# Mutational analysis of a minibinder against a Larsenimonas metallophosphoesterase family protein

The target was a metallophosphoesterase family protein from Larsenimonas.

Target sequence: MAVYVISDTHFGHGNILRHRPEFESIEAHDRTITDRILSVCGKFDSLYILGDVVVYQPGMRYLEEIASQVGFLHIILGNHDNERKGSPALTEYLPLCKSIGAMKHYKNAWLTHAPIHPDELRGNINIHGHVHRSSIDDSRYINVSCEVLAYTPIDMARLVE

Starting binder sequence: QKTLTYEEYILDELKDQLEDYDEIDPDKITLENAEGLYYDYYGEVTAYVELDGDEYYIDARNNGSDVEVEIERLR

Predicted structure:
Amino acid sequence: MAVYVISDTHFGHGNILRHRPEFESIEAHDRTITDRILSVCGKFDSLYILGDVVVYQPGMRYLEEIASQVGFLHIILGNHDNERKGSPALTEYLPLCKSIGAMKHYKNAWLTHAPIHPDELRGNINIHGHVHRSSIDDSRYINVSCEVLAYTPIDMARLVE
Amino acid sequence: QKTLTYEEYILDELKDQLEDYDEIDPDKITLENAEGLYYDYYGEVTAYVELDGDEYYIDARNNGSDVEVEIERLR
Repeated sequence: MAVYVISDTHFGHGNILRHRPEFESIEAHDRTITDRILSVCGKFDSLYILGDVVVYQPGMRYLEEIASQVGFLHIILGNHDNERKGSPALTEYLPLCKSIGAMKHYKNAWLTHAPIHPDELRGNINIHGHVHRSSIDDSRYINVSCEVLAYTPIDMARLVE
Repeated sequence: QKTLTYEEYILDELKDQLEDYDEIDPDKITLENAEGLYYDYYGEVTAYVELDGDEYYIDARNNGSDVEVEIERLR
């Protein structure tokens, strides 16, 4: 049993293609990311998605597919995950997830959507998304945005103690 | 694709929130004229910015459906 992490899947987000020009359509985007997640994360594994998960409702079907095939799905909410017009309500996530929360302490790491202030690290590393292709010049911050991971979740055991 | 200090990251967040507002040109905001840069857990960015001899308090938040920006001239 492994624990995988990725962030910023942006399912159903047509405008994300402006920043992810390698995809021909939102359907290709969502399908590719789903297939890459399922290529590594199976029915005995856990998956953390660190926010900006489903931007518009048509994308929810991909999260439903993932949830049906992984062992446990955990979601860390982004700062605006449920506030966009046309986004899924938080109650739609509840039946799919083993946990849903604002942040999570996991071994020596904080799991958050956005990088947290250095004073809040309190001796931990920060595994985060939000900044996409950017990075913070501080080895305590680990960016797991889709773009950095080539849309494939990473084994948490490679990141934490 | 850029490598940032944490303070530079917060500055970039502030400038992104200000892109559609005419009251302050985000390109004029730098680490030299901005202080108290803070990014809260909910995506709100705050700062004190000095431009052209005037001091401003900026409170910018992106709540997913719109960007709400408050700019208060302090002097």

Nothing was measured in the laboratory: all structures were predicted, and each mutation's effect was judged from the computed interface.

## The binder's third strand, its adjoining loop and the N-terminus

The first mutant, N62E in the binder's third strand, made no appreciable difference to the prediction. Neither it nor the starting design could be placed reliably on the target, so there were no contacts to compare. The starting design remained the running best.

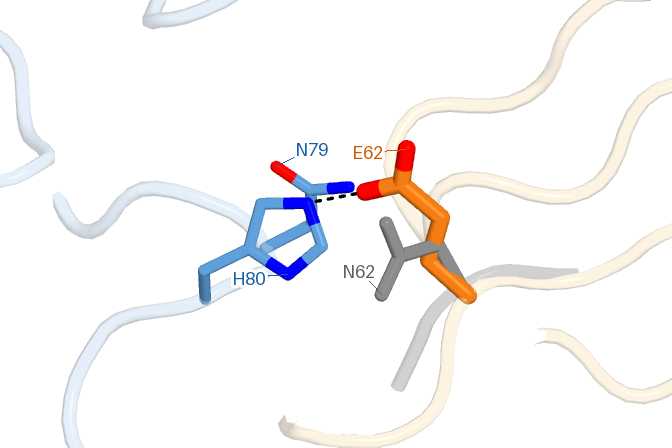
Binder mutation N62E near target N79 and H80, with the old side chain in gray, the new one in orange and target residues in blue. The close-ups each come from a single predicted structure, whose polar contacts are dashed; the description keeps to bonds found in a majority of the models.

The double mutant Q1G/I10V was favored by the calculation and became the running best. The binder now had a credible position, with its G1 lightly touching target R133 and S134, while V10, in its first helix, made no persistent contact with the target. Such sparse contacts did not explain the gain, and neither mutation could be credited alone.

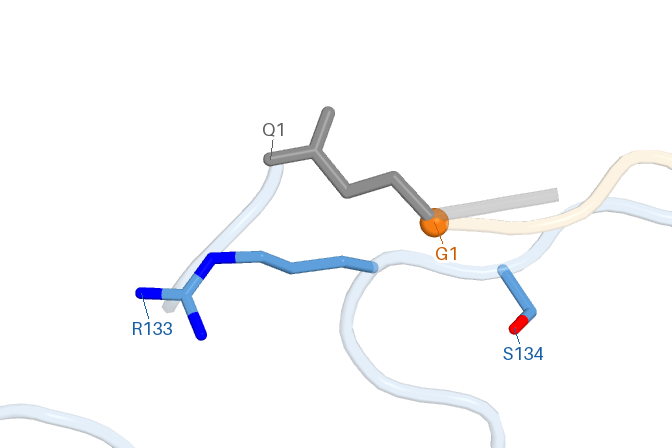
Binder mutation Q1G beside target R133 and S134.

S65D, in the loop after the third strand, was predicted to be harmless but no better, and was not kept. The serine had grazed target E83, and the aspartate grazed E83, R84 and K85. Despite two basic neighbours, the new carboxylate formed no steady salt bridge.

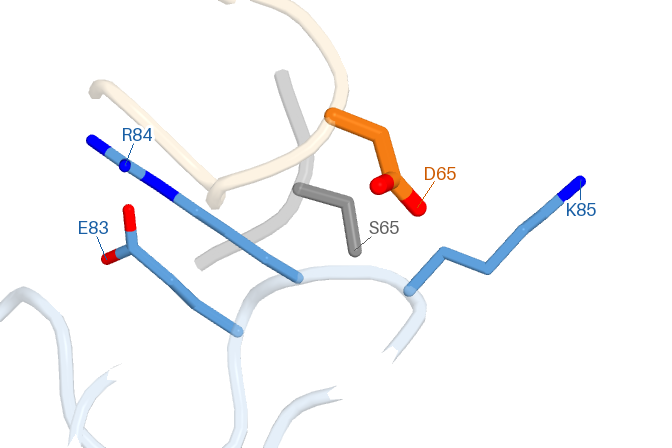
Binder mutation S65D with target E83, R84 and K85.

Tried again on the Q1G/I10V background, N62E left the modelled interface about as good as before and was set aside. Faint contacts with target N79 and H80 gave way to equally faint ones with H80 and E83. Elsewhere, binder Y9 ceased to rest on target I136.

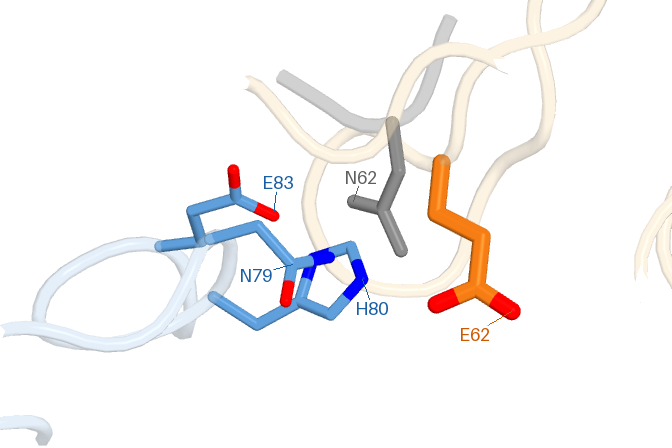
Binder mutation N62E with target N79, H80 and E83.

The loop mutation G64S was predicted to be tolerated, without displacing the running best. Glycine had only brushed target R84, and serine brushed both E83 and R84. There appeared to be room for a small side chain, but its hydroxyl found no lasting partner on the target.

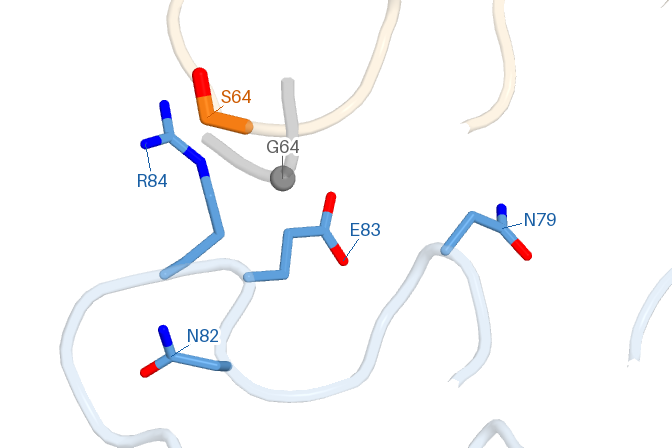
Binder mutation G64S with target N79, N82, E83 and R84.

L4A/G43D was predicted to be severely damaging and was discarded. Binder L4 had made main-chain hydrogen bonds with the backbone of target S135 and D137, and binder G43, in the second strand, had lain just within reach of target N79. The mutant could no longer be placed with confidence. Trimming the leucine may have loosened the backbone pairing, or the aspartate may have crowded the target, but the two effects could not be separated.

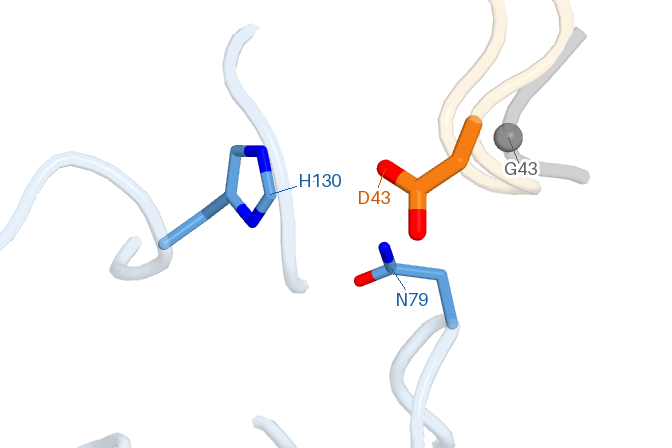
Binder mutation G43D near target N79 and H130, with the mutant superimposed on the earlier design's position.

## The binder's helix and sheet

With Y9L, in the first helix, the modelled interface improved, and the mutation was carried forward. The tyrosine had lain against target P115, H130, V131 and I136, whereas leucine kept only the aliphatic pair, V131 and I136. Binder Y39 now settled against P115 and H130, and binder Y42 against target G78, although hydrogen bonds from binder K2 to target S134 and from binder Y6 to target H117 disappeared. The smaller side chain probably made room for the binder's sheet to approach.

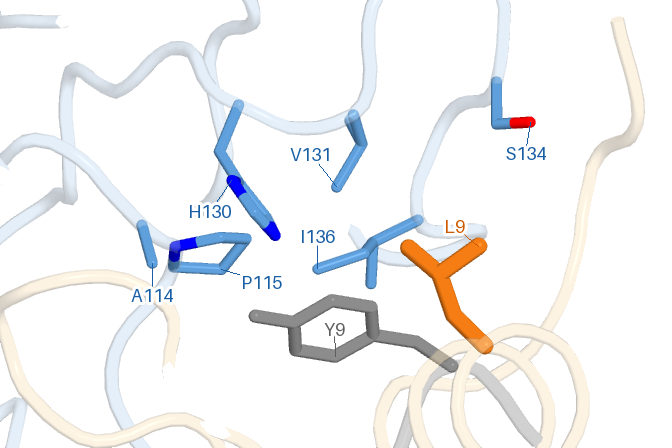
Binder mutation Y9L among target A114, P115, H130, V131, S134 and I136.

On this new running best, N62E was neither favored nor disfavored, and was not adopted. Where asparagine had skimmed target N79, H80 and R84, glutamate leaned on H80 and formed a salt bridge with R84. The backbone of binder N63, however, lost its hydrogen bond to the same arginine, so one interaction may simply have replaced another.

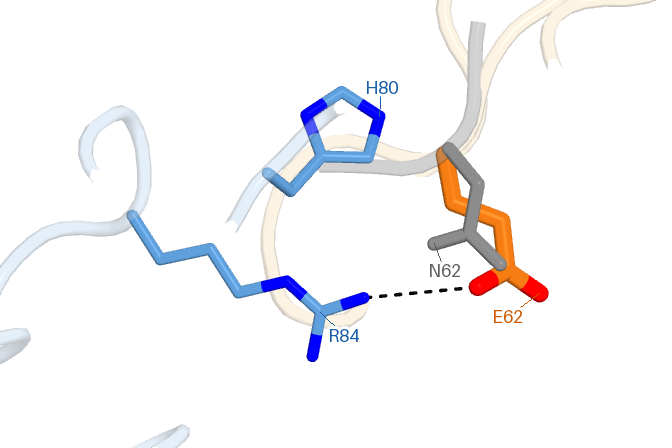
Binder mutation N62E with target H80 and R84.

The calculation was indifferent to S65T, and the serine stayed. Both residues made only glancing contact with target Y56 and R84, consistent with a conservative exchange that kept the hydroxyl and added a methyl group.

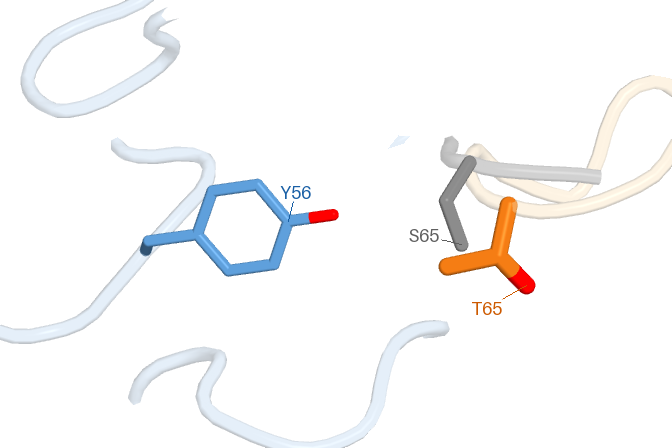
Binder mutation S65T beside target Y56.

Y39F/N63A was predicted to be harmless, though it offered no advantage and was not retained. Phenylalanine covered target A114, P115 and H130 just as tyrosine had, suggesting that the ring mattered more than its hydroxyl. Binder position 63 lost its backbone hydrogen bond to target R84, at no evident net cost.

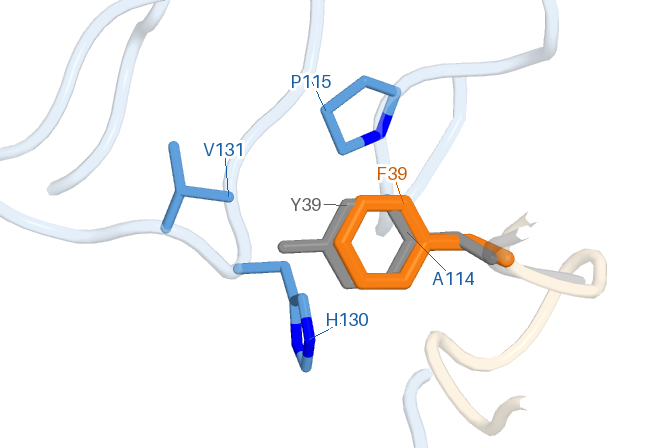
Binder mutation Y39F with target A114, P115, H130 and V131.

L9M was disfavored by the calculation, so leucine was kept. Methionine still contacted target V131 but exchanged I136 for P115, and binder Y41 gained a contact with target A102. Both methionine and the original tyrosine reached P115 and fared worse than leucine, suggesting that a compact, branched side chain better suited this hydrophobic patch.

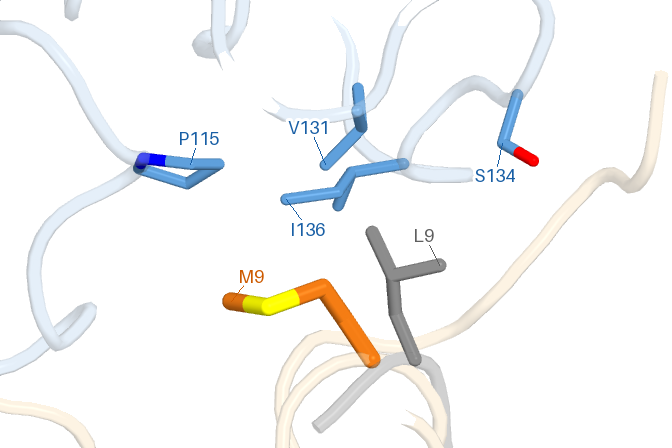
Binder mutation L9M with target P115, V131, S134 and I136.

Under G43D/N63L the modelled interface deteriorated, and the pair was rejected. Binder G43 had scarcely met target A114 and H130, whereas aspartate pressed against N79, H113 and A114. Binder L63 preserved the backbone hydrogen bond to target R84. Although binder K2 regained its bond to target S134, binder Y38 and Y42 lost their packing against target H117 and G78, respectively. A charged group in a tight space may have shifted the sheet, though a contribution from N63L could not be excluded.

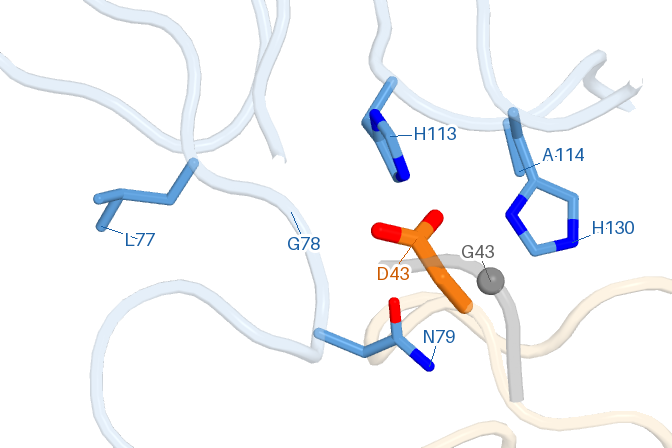
Binder mutation G43D among target L77, G78, N79, H113, A114 and H130.

Y38N, in the first strand, was predicted to be tolerated and left the running best unchanged. The tyrosine had rested against target H117, which asparagine hardly reached. This aromatic contact therefore seemed to contribute little.

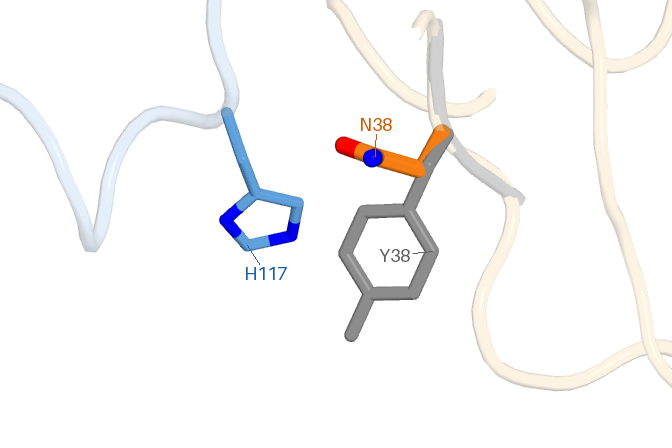
Binder mutation Y38N beside target H117.

The adjacent mutations G43Y/E44L were predicted to be harmful and were dropped. In place of glycine's marginal contacts, tyrosine lay against target G78, N79 and H113 and hydrogen-bonded to the G78 backbone. Neither residue at binder position 44 engaged the target consistently. Meanwhile, binder Y42 lost both its packing against target G78 and its main-chain pairing with N79. The new ring plausibly displaced its neighbour, although G43Y was not tested alone.

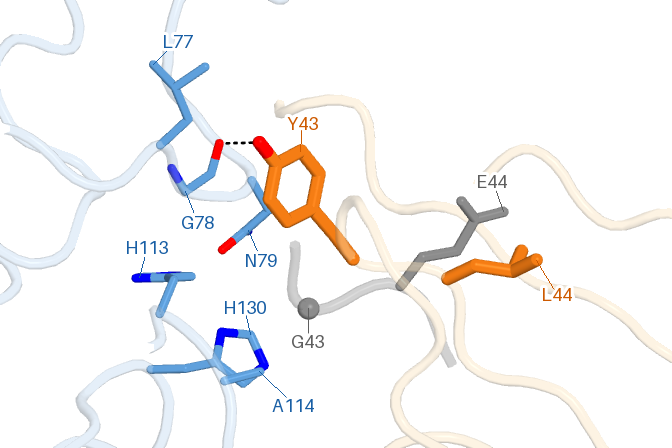
Binder mutations G43Y/E44L with target L77, G78, N79, H113, A114 and H130.

Y6K/Y39F was strongly disfavored by the calculation and was not carried forward. Binder Y6 had spanned target P115, I116, H117 and P118, and binder Y39 had covered A114, P115 and H130, but no dependable arrangement emerged for the mutant. Because Y39F had been tolerated alongside N63A, Y6K was the likelier cause. A flexible, charged lysine would be a poor substitute for an aromatic ring on this proline-rich surface.

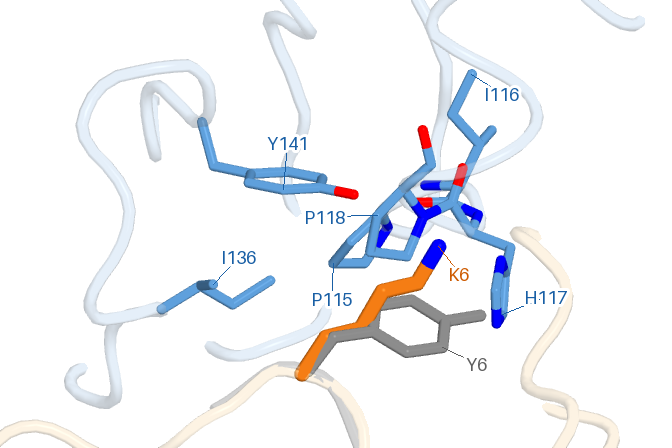
Binder mutation Y6K, overlaid on the earlier design's position, with target P115, I116, H117, P118, I136 and Y141.

## Binder positions 62 to 65

S65D, now made on the Q1G/Y9L/I10V background, was predicted to be advantageous and entered the running best. Serine had merely grazed target Y56 and R84. Aspartate hydrogen-bonded to target H13, N15 and Y56 and packed against the latter two, while binder N63 gained packing against target R84. Histidine, asparagine and tyrosine can all donate hydrogen bonds to a carboxylate. Since the same mutation had been neutral before Y9L, that helix change had probably repositioned the binder enough to bring these partners within reach.

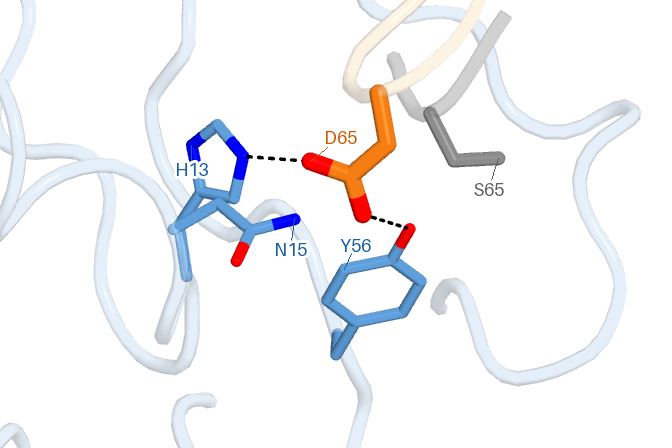
Binder mutation S65D with target H13, N15 and Y56.

When N62E was added to this design, the modelled interface improved, and the mutant became the running best. Glutamate made the same backbone hydrogen bond to target N79 as asparagine, but the backbone of binder D65 gained a bond to target Y56. Binder Y42 and N63 lost packing against target N79 and R84, respectively, and binder R61 lost a salt bridge with target E83. The benefit may have come indirectly through better seating of D65, which would fit the neutrality of N62E in every background lacking that aspartate.

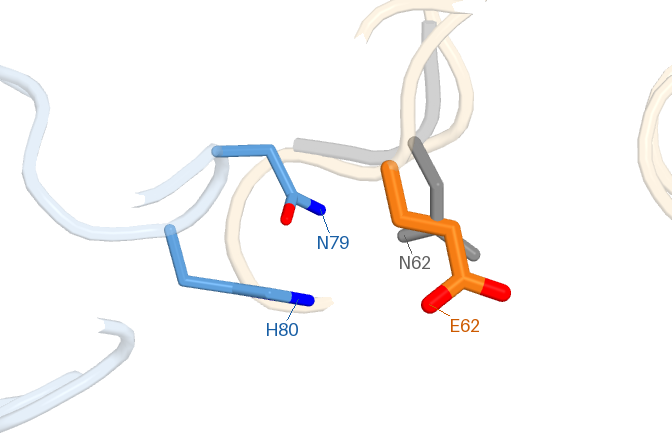
Binder mutation N62E with target N79 and H80.

E62D, which shortened the side chain by one methylene, was predicted to be harmful, and glutamate was retained. The aspartate's backbone bonded to target H80 as well as N79. The backbones of binder G43 and N63 gained bonds to target H130 and R84, respectively, and the salt bridge from binder R61 to target E83 returned. Yet binder D65 lost its backbone bond to target Y56, suggesting that the seating of this loop mattered more than the added contacts.

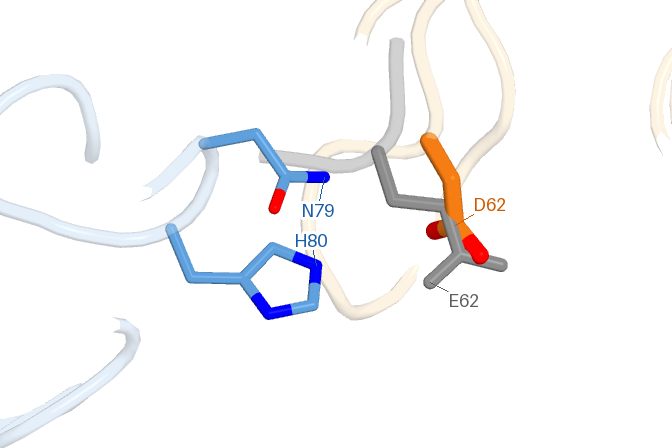
Binder mutation E62D with target N79 and H80.

## The interface as a whole

The best design overall carried Q1G/Y9L/I10V/N62E/S65D. Its interface was predicted with confidence, and the calculation favored it over the start by a large margin.

Final binder sequence: GKTLTYEELVLDELKDQLEDYDEIDPDKITLENAEGLYYDYYGEVTAYVELDGDEYYIDARENGDDVEVEIERLR

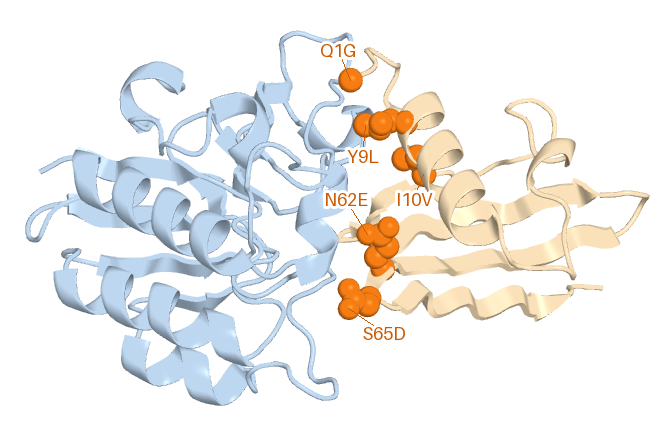
The final complex, with the target in pale blue, the binder in pale orange and side chains that differ from the start as orange spheres.

The predictions favored a binder that engaged this target through its N-terminal segment, helix, sheet and the loop after the third strand. Binder K2 and L4 paired with the target backbone at S135 and D137, supported by binder T3. In the helix, the preferred residues were an aromatic Y6 across target P115 to P118 and a compact, aliphatic L9 against target V131 and I136, while binder E7 and E13 hydrogen-bonded to target H117 and H130, respectively.

In and beside the sheet, either tyrosine or phenylalanine served at binder position 39. Binder Y41 covered target M103, and binder Y42 lay on target L77 and G78 while pairing with the N79 backbone. At the polar end, the calculation favored aspartate at binder position 65, facing target H13, N15 and Y56, and glutamate at position 62. Binder positions 38, 63 and 64 accepted substitutions in the backgrounds tested.

The predictions argued against tyrosine or methionine at binder position 9 and aspartate at 62. Less certainly, because the evidence came from double mutants, they also argued against lysine at 6, trimming L4 and enlarging G43. Additional contacts did not guarantee a better modelled interface, and context mattered: S65D was favored only after Y9L, and N62E only after S65D.